# Recognizing a strand edge on LSm8 with a nanobody

An exposed β-strand poses a double chemical problem. Its backbone needs precisely aligned hydrogen-bond partners, while the side chains around it need a complementary shape to shield them from water. Here the strand belongs to the U6 snRNA-associated Sm-like protein LSm8, and the binder is a nanobody. All structures and binding changes are computed from modelled interfaces, not measured.

Target sequence: MTSALENYINRTVAVITSDGRMIVGTLKGFDQTINLILDESHERVFSSSQGVEQVVLGLYIVRGDNV

Starting nanobody: EVQLLESGGGEVQPGGSLRLSCAASGFTIRSSFASWYRQAPGKQREWVSTIRINGITNYAESVKGRFTISRDNAKNTLYLQMSSLRAEDTAVYYCAAVNSFIVPVDDDDDDVFQYWGQGTLVTVKP

A model of the two together, with the target as the first chain:
């Protein structure tokens, strides 16, 4: 797992959280518990009123216990 | 090998109903973030509905109240129940899924879904 994450450093990734969110951003770092640091990130929000929206988050940390 | 295979499309009169199926193989639909999309001739592909890994569902405004997304974990199949169909619902319908907590996105940041079916045609006669 962690070796696969090394291949994603500085690449744009989509992260699917356990609470059902999709966070897209550039992977800048991670640790042994799979906490992820994403830069220039946004959430893709699937919504009935506006269709698929992007909500800007900027620098964002996805906790390892939320993946 | 991972595959998504849509079925259930066909010709129907306005006001009619169809159920689309998307059989998944090579991964478990229960643990995926899955969506239906559609593409009418000459138009861009548009989002229809999503079911999230925690079971929360969302719908495009144009189909809300008429379409229902669901999954049958025993059959490893995603469904789209369509009712009150209209001519503007005519399109090729595709299922799409992500079955990993992290996936790469191409340089254009266009599409996060790893797997797509080949599509099933729904035609609603005018």
């Amino acid at each position: 797992m962690t070796s696969a994450l090394e291949n994603y450093i500085n690449r744009t990734v989509a992260v699917i959280t356990s609470d059902g969110r999709m966070i897209v951003g550039t992977l800048k770092g991670f640790d042994q518990t799979i906490n992820l640091i994403l830069d220039e990130s946004h959430e893709r929000v699937f919504s009935s009123s506006q269709g698929v929206e992007q909500v800007v988050l900027g620098l964002y940390i996805v906790r390892g216990d939320n993946v | 090998e991972v595959q998504l295979l849509e079925s259930g499309g066909g010709e129907v009169q306005p006001g009619g109903s169809l159920r689309l199926s998307c059989a998944a193989s090579g991964f478990t639909i229960r643990s995926s973030f899955a969506s239906w999309y559609r593409q009418a001739p000459g138009k861009q592909r548009e989002w229809v509905s999503t079911i999230r890994i925690n079971g929360i569902t969302n719908y495009a405004e144009s189909v809300k109240g008429r379409f229902t997304i669901s999954r049958d974990n025993a059959k490893n199949t995603l469904y789209l129940q369509m009712s009150s169909l209209r001519a503007e619902d005519t399109a090729v319908y595709y299922c799409a899924a992500v079955n990993s907590f992290i996936v790469p996105v191409d340089d254009d940041d266009d599409d996060v879904f790893q797997y797509w079916g080949q599509g099933t045609l729904v035609t609603v006669k005018p």

Numbering is sequential along each chain and follows no antibody scheme. At the outset, the binder's CDR3 loop pairs with the backbone of target Thr12, Ala14 and Ile16, while binder Phe33, Trp47 and Phe113 gather around target Phe46. Each step swaps binder residues in the template, the best design so far.

## The paired strand and the neighbouring helix

Once serine 100 to glutamate and valine 105 to serine are introduced, the binder is predicted to grip about as tightly as the template, which stays. Ser105 gives up packing against target Thr12 but keeps the backbone hydrogen bond, which needs no particular side chain. Position 100 only grazes target Ile16 either way.

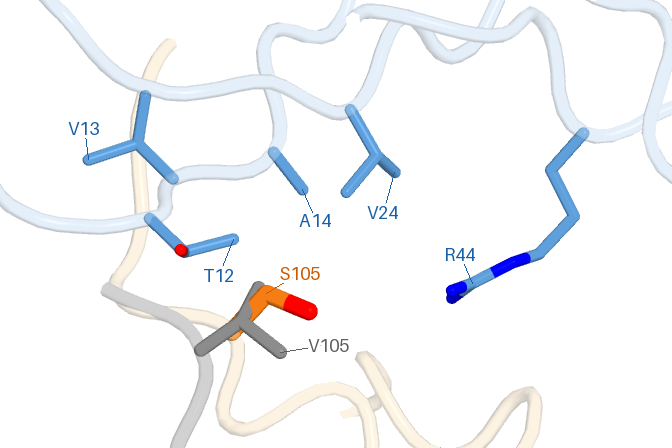
Valine 105 to serine, old side chain gray and new orange, with target Thr12, Val13 and Ala14 in blue. Here and below, any dashes link polar atoms that lie close in one sampled model; some don't hold up in repeat predictions, and the text doesn't count them.

The next mutant combines asparagine 54 to threonine, tyrosine 59 to asparagine and phenylalanine 101 to tryptophan; predicted binding is enhanced. The larger ring at 101 leaves target Met1 for Leu5 and Val15 while retaining Ile34 and Val67, plausibly covering this hydrophobic patch better. In CDR2, Thr54 trades a hydrogen bond to target Asp19 for packing, and the Asn59 backbone bonds to target Ser48. Credit cannot be divided, and all three swaps enter the template.

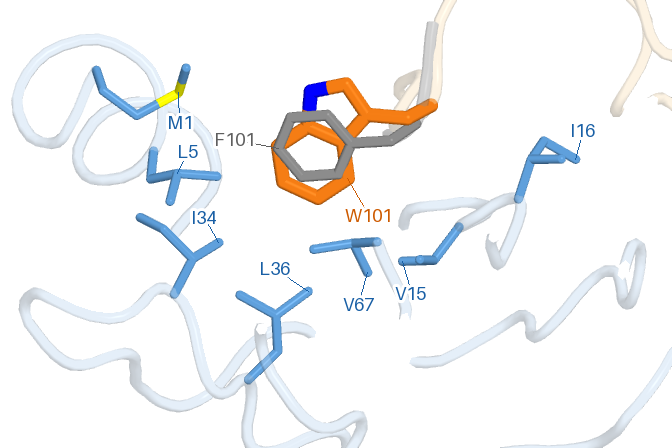
Phenylalanine 101 to tryptophan among target Leu5, Val15, Ile34 and Val67.

## CDR2 and the surface around target Ile16

Swapping isoleucine 53, proline 104 and aspartate 110 each to tryptophan makes modelled binding much weaker. Trp53 adds target Thr17 and Gly20 to its contacts, Trp104 adds target Arg11, and Trp110 leans on target Arg44. Yet binder Phe33 loses target Ile16, suggesting that the extra bulk disturbs the existing fit.

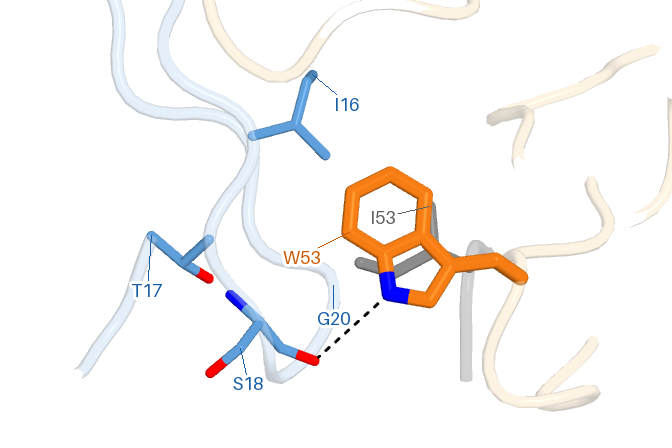
Isoleucine 53 to tryptophan beside target Ile16, Thr17, Ser18 and Gly20.

The computed affinity conferred by isoleucine 53 to glutamine, valine 103 to leucine and aspartate 109 to glutamate roughly equals that of the template, which is retained. Gln53 exchanges packing against target Ile16 and Ser18 for a hydrogen bond to the Thr17 backbone. Leu103 adds contact with target Ala14, and Glu109 keeps its backbone bond to target Arg44. Gains and losses may cancel.

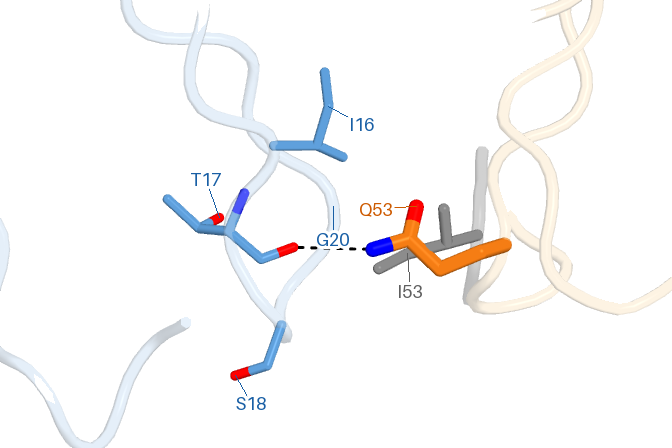
Isoleucine 53 to glutamine near target Ile16, Thr17 and Ser18.

After threonine 50 to isoleucine, valine 103 to phenylalanine and aspartate 110 to glutamine, the modelled interface is plausibly as stable as before, and the template stands. Ile50 still meets target Phe46, Phe103 covers target Ala14 and Ile16, and the Gln110 backbone bonds to target Arg44. Perhaps offsetting this, binder Arg52, Trp101 and Val105 let go of target Gly20, Val15 and Ala14, respectively.

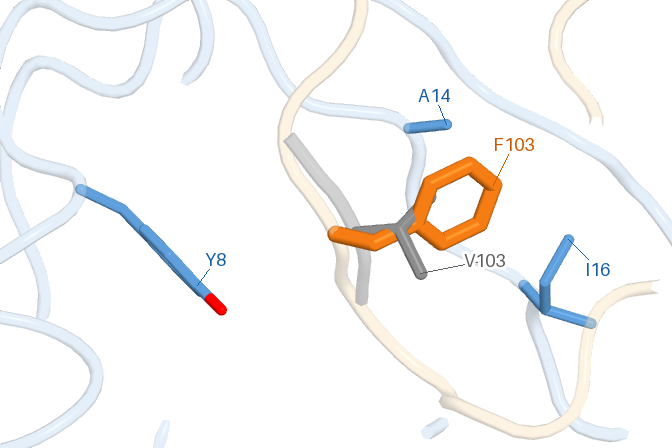
Valine 103 to phenylalanine with target Tyr8, Ala14 and Ile16.

Where isoleucine 53 to valine, asparagine 58 to leucine and serine 100 to tyrosine are combined, predicted affinity falls steeply. The shorter Val53 no longer reaches target Ser18, but Leu58 still rests against target Phe46 and Tyr100 remains peripheral. These modest differences do not explain so large a loss.

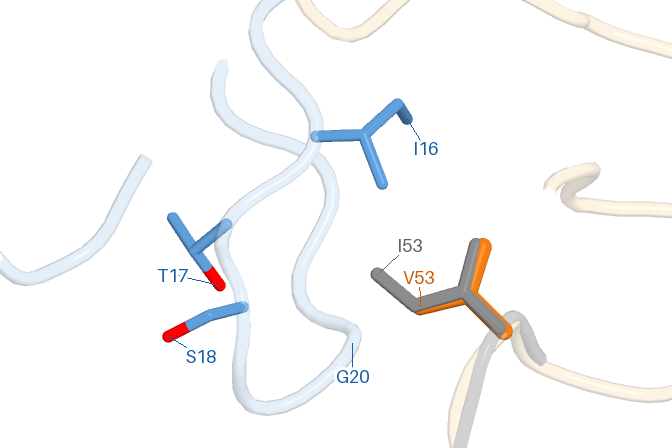
Isoleucine 53 to valine beside target Ile16 and Ser18.

## The sheet from target Val13 to Phe46

Once phenylalanine 33 to methionine, asparagine 58 to methionine and isoleucine 102 to valine are made, the binder is expected to grip more loosely. Both methionines keep target Phe46, but Met33 loses target Ile16 and the smaller Val102 loses target Val15. A new salt bridge between binder Asp111 and target Arg44 apparently cannot repay the thinner hydrophobic packing.

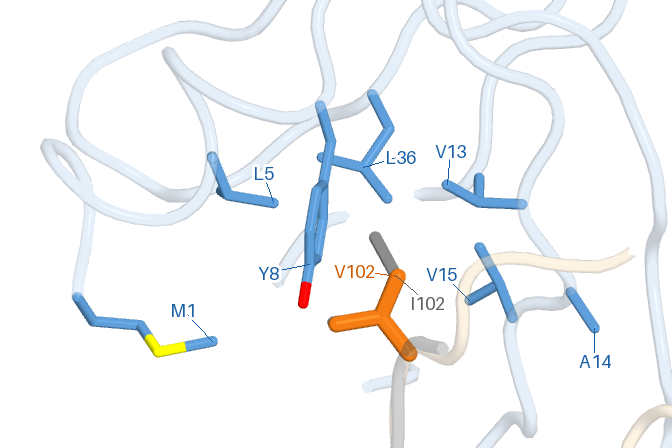
Isoleucine 102 to valine among target Tyr8, Val13 and Val15.

Another mutant carries arginine 52 to histidine, valine 103 to methionine and aspartate 109 to glutamate; computed binding is greatly diminished. His52 preserves the bond to the target Gly20 backbone, and Met103 takes over target Ala14 from binder Val105. Glu109 detaches from target Arg44, although the same swap held on in an earlier, neutral step. The cause remains unresolved.

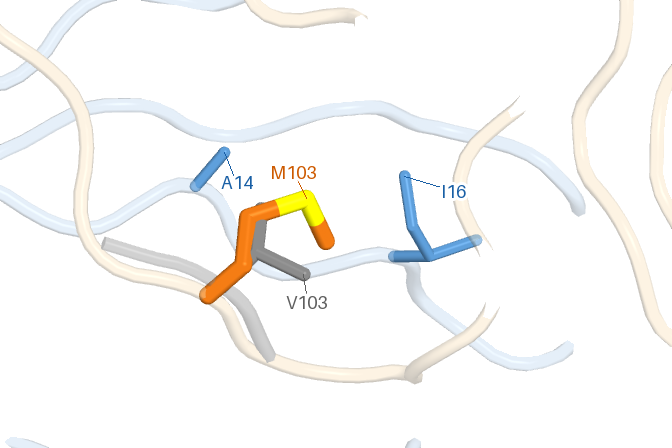
Valine 103 to methionine with target Ala14 and Ile16.

Serine 35 to tyrosine with aspartate 110 to isoleucine makes predicted binding far weaker. Tyr35, in CDR1, presses against target Phe46 while binder Phe113 loses that contact, so the rings may compete for space. The Ile110 backbone gains a bond to target Arg44, but binder Trp101 parts from target Val15.

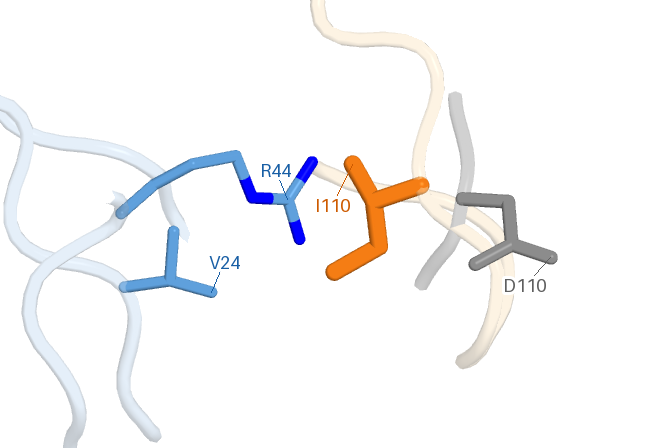
Aspartate 110 to isoleucine near target Val24 and Arg44.

## CDR3 along the strand edge

The modelled affinity conferred by asparagine 59 to tyrosine and proline 104 to leucine trails the template's. Leu104 keeps target Tyr8 and adds Arg11. However, restoring Tyr59 removes the backbone bond to target Ser48, and binder Trp101 again loses target Val15. Either loss could outweigh the added contact.

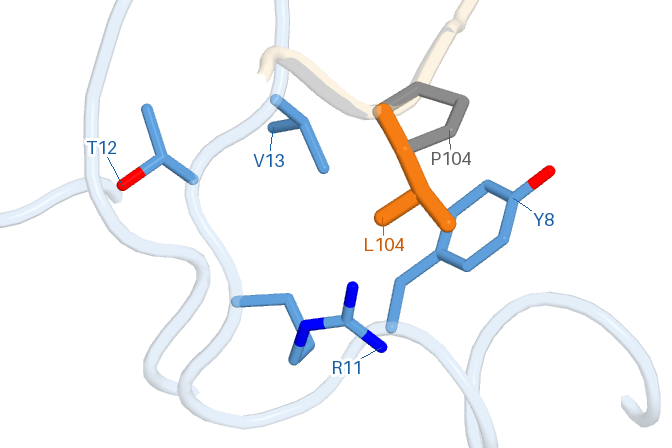
Proline 104 to leucine beside target Tyr8 and Arg11.

After threonine 54 to asparagine, tryptophan 101 to leucine and valine 112 to isoleucine, the interface is predicted to be far less stable. The binder cannot be placed reliably, so its new contacts are unknown. In the template, Thr54 meets target Asp19, Val112 meets target Met22, and Trp101 spans the hydrophobic patch. Leucine may be too small for that span, though this is conjecture.

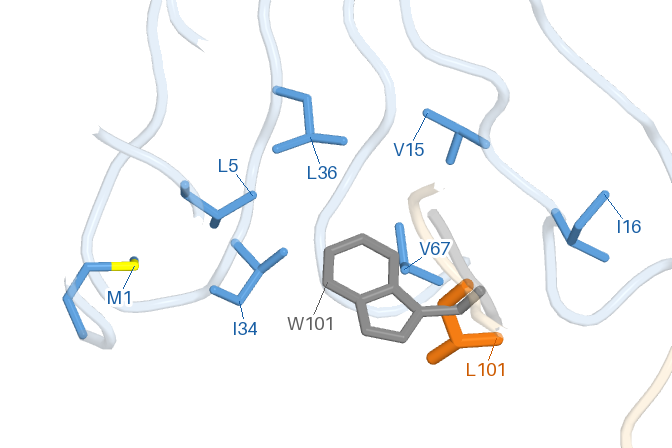
Tryptophan 101 to leucine with target Leu5, Val15, Ile34 and Val67.

Where valine 98 to threonine, valine 103 to leucine and valine 105 to glutamine are made, computed affinity drops sharply. Backbone pairing with target Thr12 and Ala14 survives, and Gln105 keeps valine's packing partners. Thr98 loses a faint contact with target Met22, and binder Ile53 leaves target Ile16. Burying polar groups may carry a cost, but the contacts offer no clear explanation.

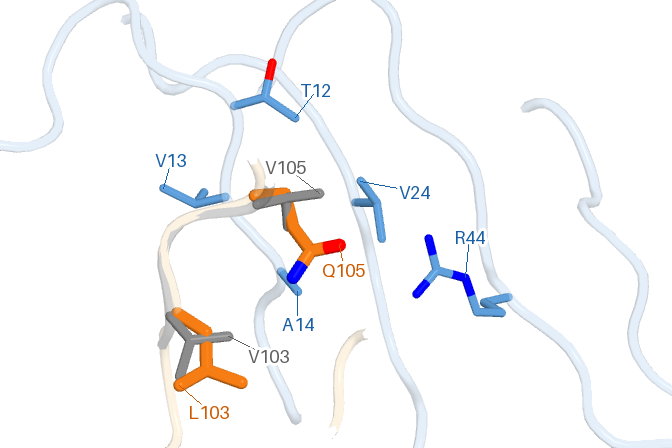
Valine 105 to glutamine and valine 103 to leucine along target Thr12, Val13 and Ala14.

Once tryptophan 101 to valine, valine 103 to leucine and aspartate 109 to tryptophan are introduced, the predicted grip is far looser. Val101 keeps its backbone bond to target Ile16 and its contact with Val67, but abandons Leu5, Val15 and Ile34. New packing, including Leu103 on target Ala14 and Trp109 on target Val52, seems a poor exchange for uncovering that patch.

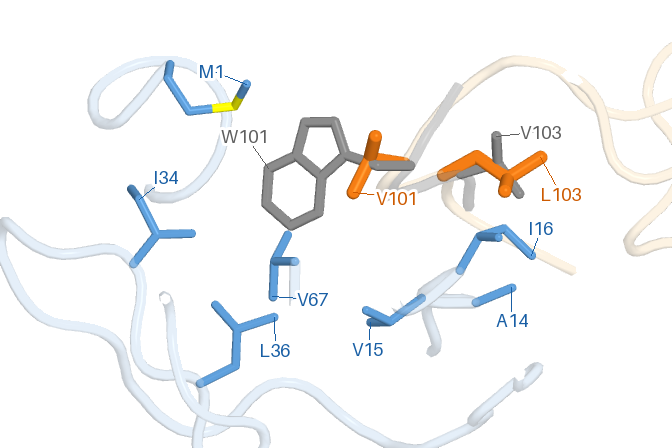
Tryptophan 101 to valine and valine 103 to leucine near target Ala14, Val15, Ile34 and Val67.

## The rim and the aromatic contacts

The following mutant joins arginine 52 to tyrosine, isoleucine 53 to glutamine and aspartate 109 to glutamate; modelled binding is diminished. Tyr52 moves its hydrogen bond from target Gly20 to Phe46, Gln53 makes only glancing contact, and binder Asn59 releases target Ser48. Glu109 shifts to target Val52, leaving target Arg44 to binder Asp108 and Asp111. Once more, the Asp111 salt bridge appears insufficient to offset losses elsewhere.

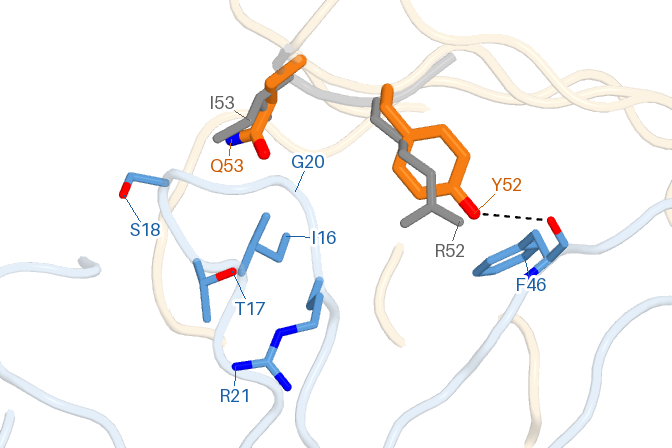
Arginine 52 to tyrosine and isoleucine 53 to glutamine with target Ile16, Gly20 and Phe46.

Together, isoleucine 53 to threonine, asparagine 99 to alanine and proline 104 to leucine make predicted binding stronger, and all join the template. Leu104 lies against target Tyr8 and now Arg11, whose ring and aliphatic stem can suit a nonpolar partner. Thr53 only skims the target, Ala99 has no lasting contact, and binder Arg52 loses its bond to target Gly20. Since Leu104 also appears in an earlier losing step, its companions probably matter.

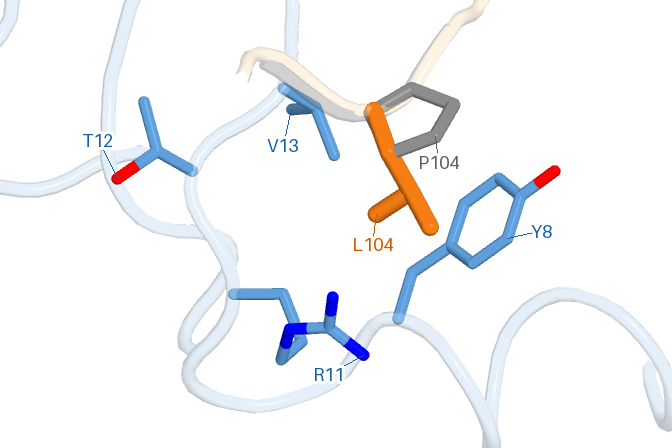
Proline 104 to leucine with target Tyr8, Arg11, Thr12 and Val13.

The computed affinity conferred by serine 31 to threonine and phenylalanine 113 to tyrosine exceeds the template's, and both are kept. Thr31 has no stable contact and Tyr113 eases away from target Phe46, so the benefit may be indirect. Binder Asn58 gains a bond to the target Phe46 backbone and binder Thr53 settles onto target Ile16, while binder Thr50 and Asn59 release target Phe46 and Ser48, respectively.

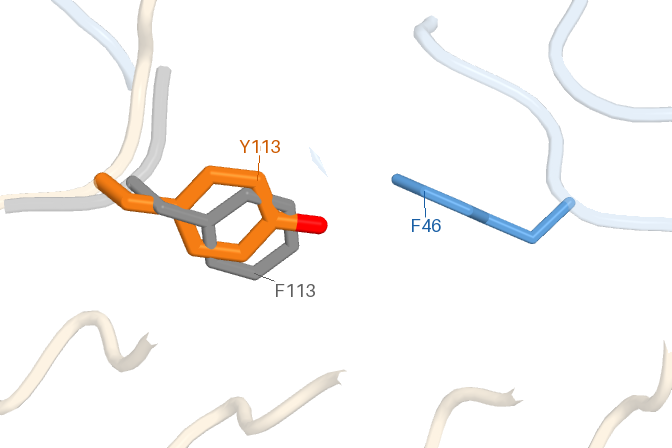
Phenylalanine 113 to tyrosine beside target Phe46.

After asparagine 58 to aspartate, tryptophan 101 to asparagine and leucine 104 to phenylalanine, the modelled interface is plausibly much less stable. Small, polar Asn101 retains backbone pairing but forfeits target Met1, Leu5, Ile34 and Leu36, all touched by tryptophan in this template. Asp58 loses the bond to target Phe46. Phe104 adds target Asn7, apparently too little to compensate.

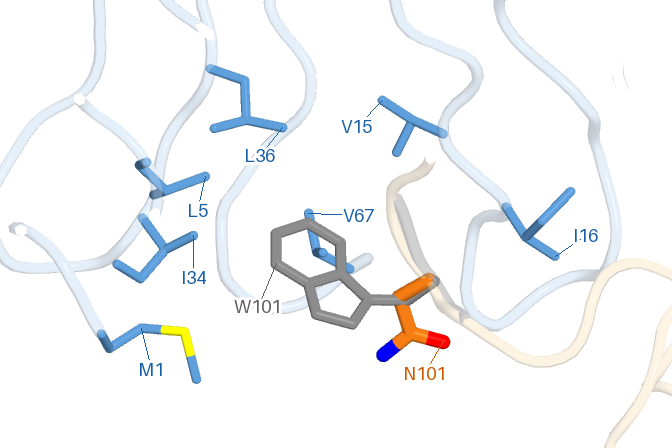
Tryptophan 101 to asparagine among target Met1, Leu5, Ile34 and Leu36.

## The interface as a whole

The best design carries Thr31, Thr53, Thr54, Asn59, Ala99, Trp101, Leu104 and Tyr113. It is predicted to bind far better than the starting nanobody, through a confidently modelled interface.

Final nanobody: EVQLLESGGGEVQPGGSLRLSCAASGFTIRTSFASWYRQAPGKQREWVSTIRTTGITNNAESVKGRFTISRDNAKNTLYLQMSSLRAEDTAVYYCAAVASWIVLVDDDDDDVYQYWGQGTLVTVKP

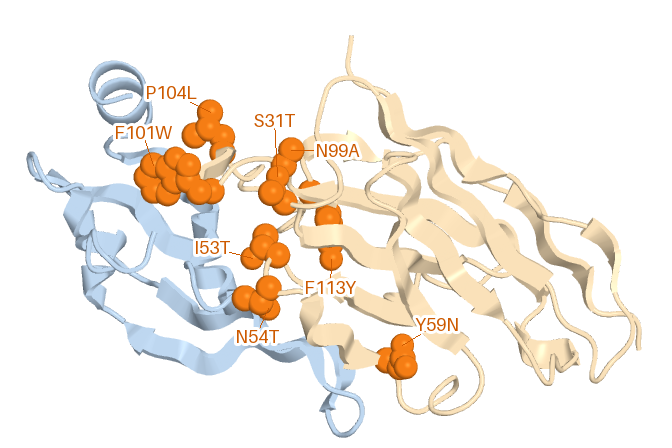
The final complex, target pale blue and binder pale orange, with side chains that differ from the start as orange spheres.

The predictions favor a binder whose backbone at 101, 103 and 105 pairs with target Ile16, Ala14 and Thr12. Side chains at 103 and 105 have some latitude, but 101 appears to need a large aromatic ring, with isoleucine at 102 extending the hydrophobic cover. Around target Phe46, the favored arrangement retains binder Phe33, Trp47 and a hydrogen-bonding Asn58. Threonines at 53 and 54 and leucine at 104 suit the rim in this combination.

Because the swaps come in groups, these preferences are inferences. The predictions discourage smaller, nonaromatic residues at 101, bulky rings at 35 or 53, and replacement of binder Arg52 or Asn58. They also suggest that extra contacts with target Arg44 are a poor substitute for close hydrophobic fit beside the paired strand.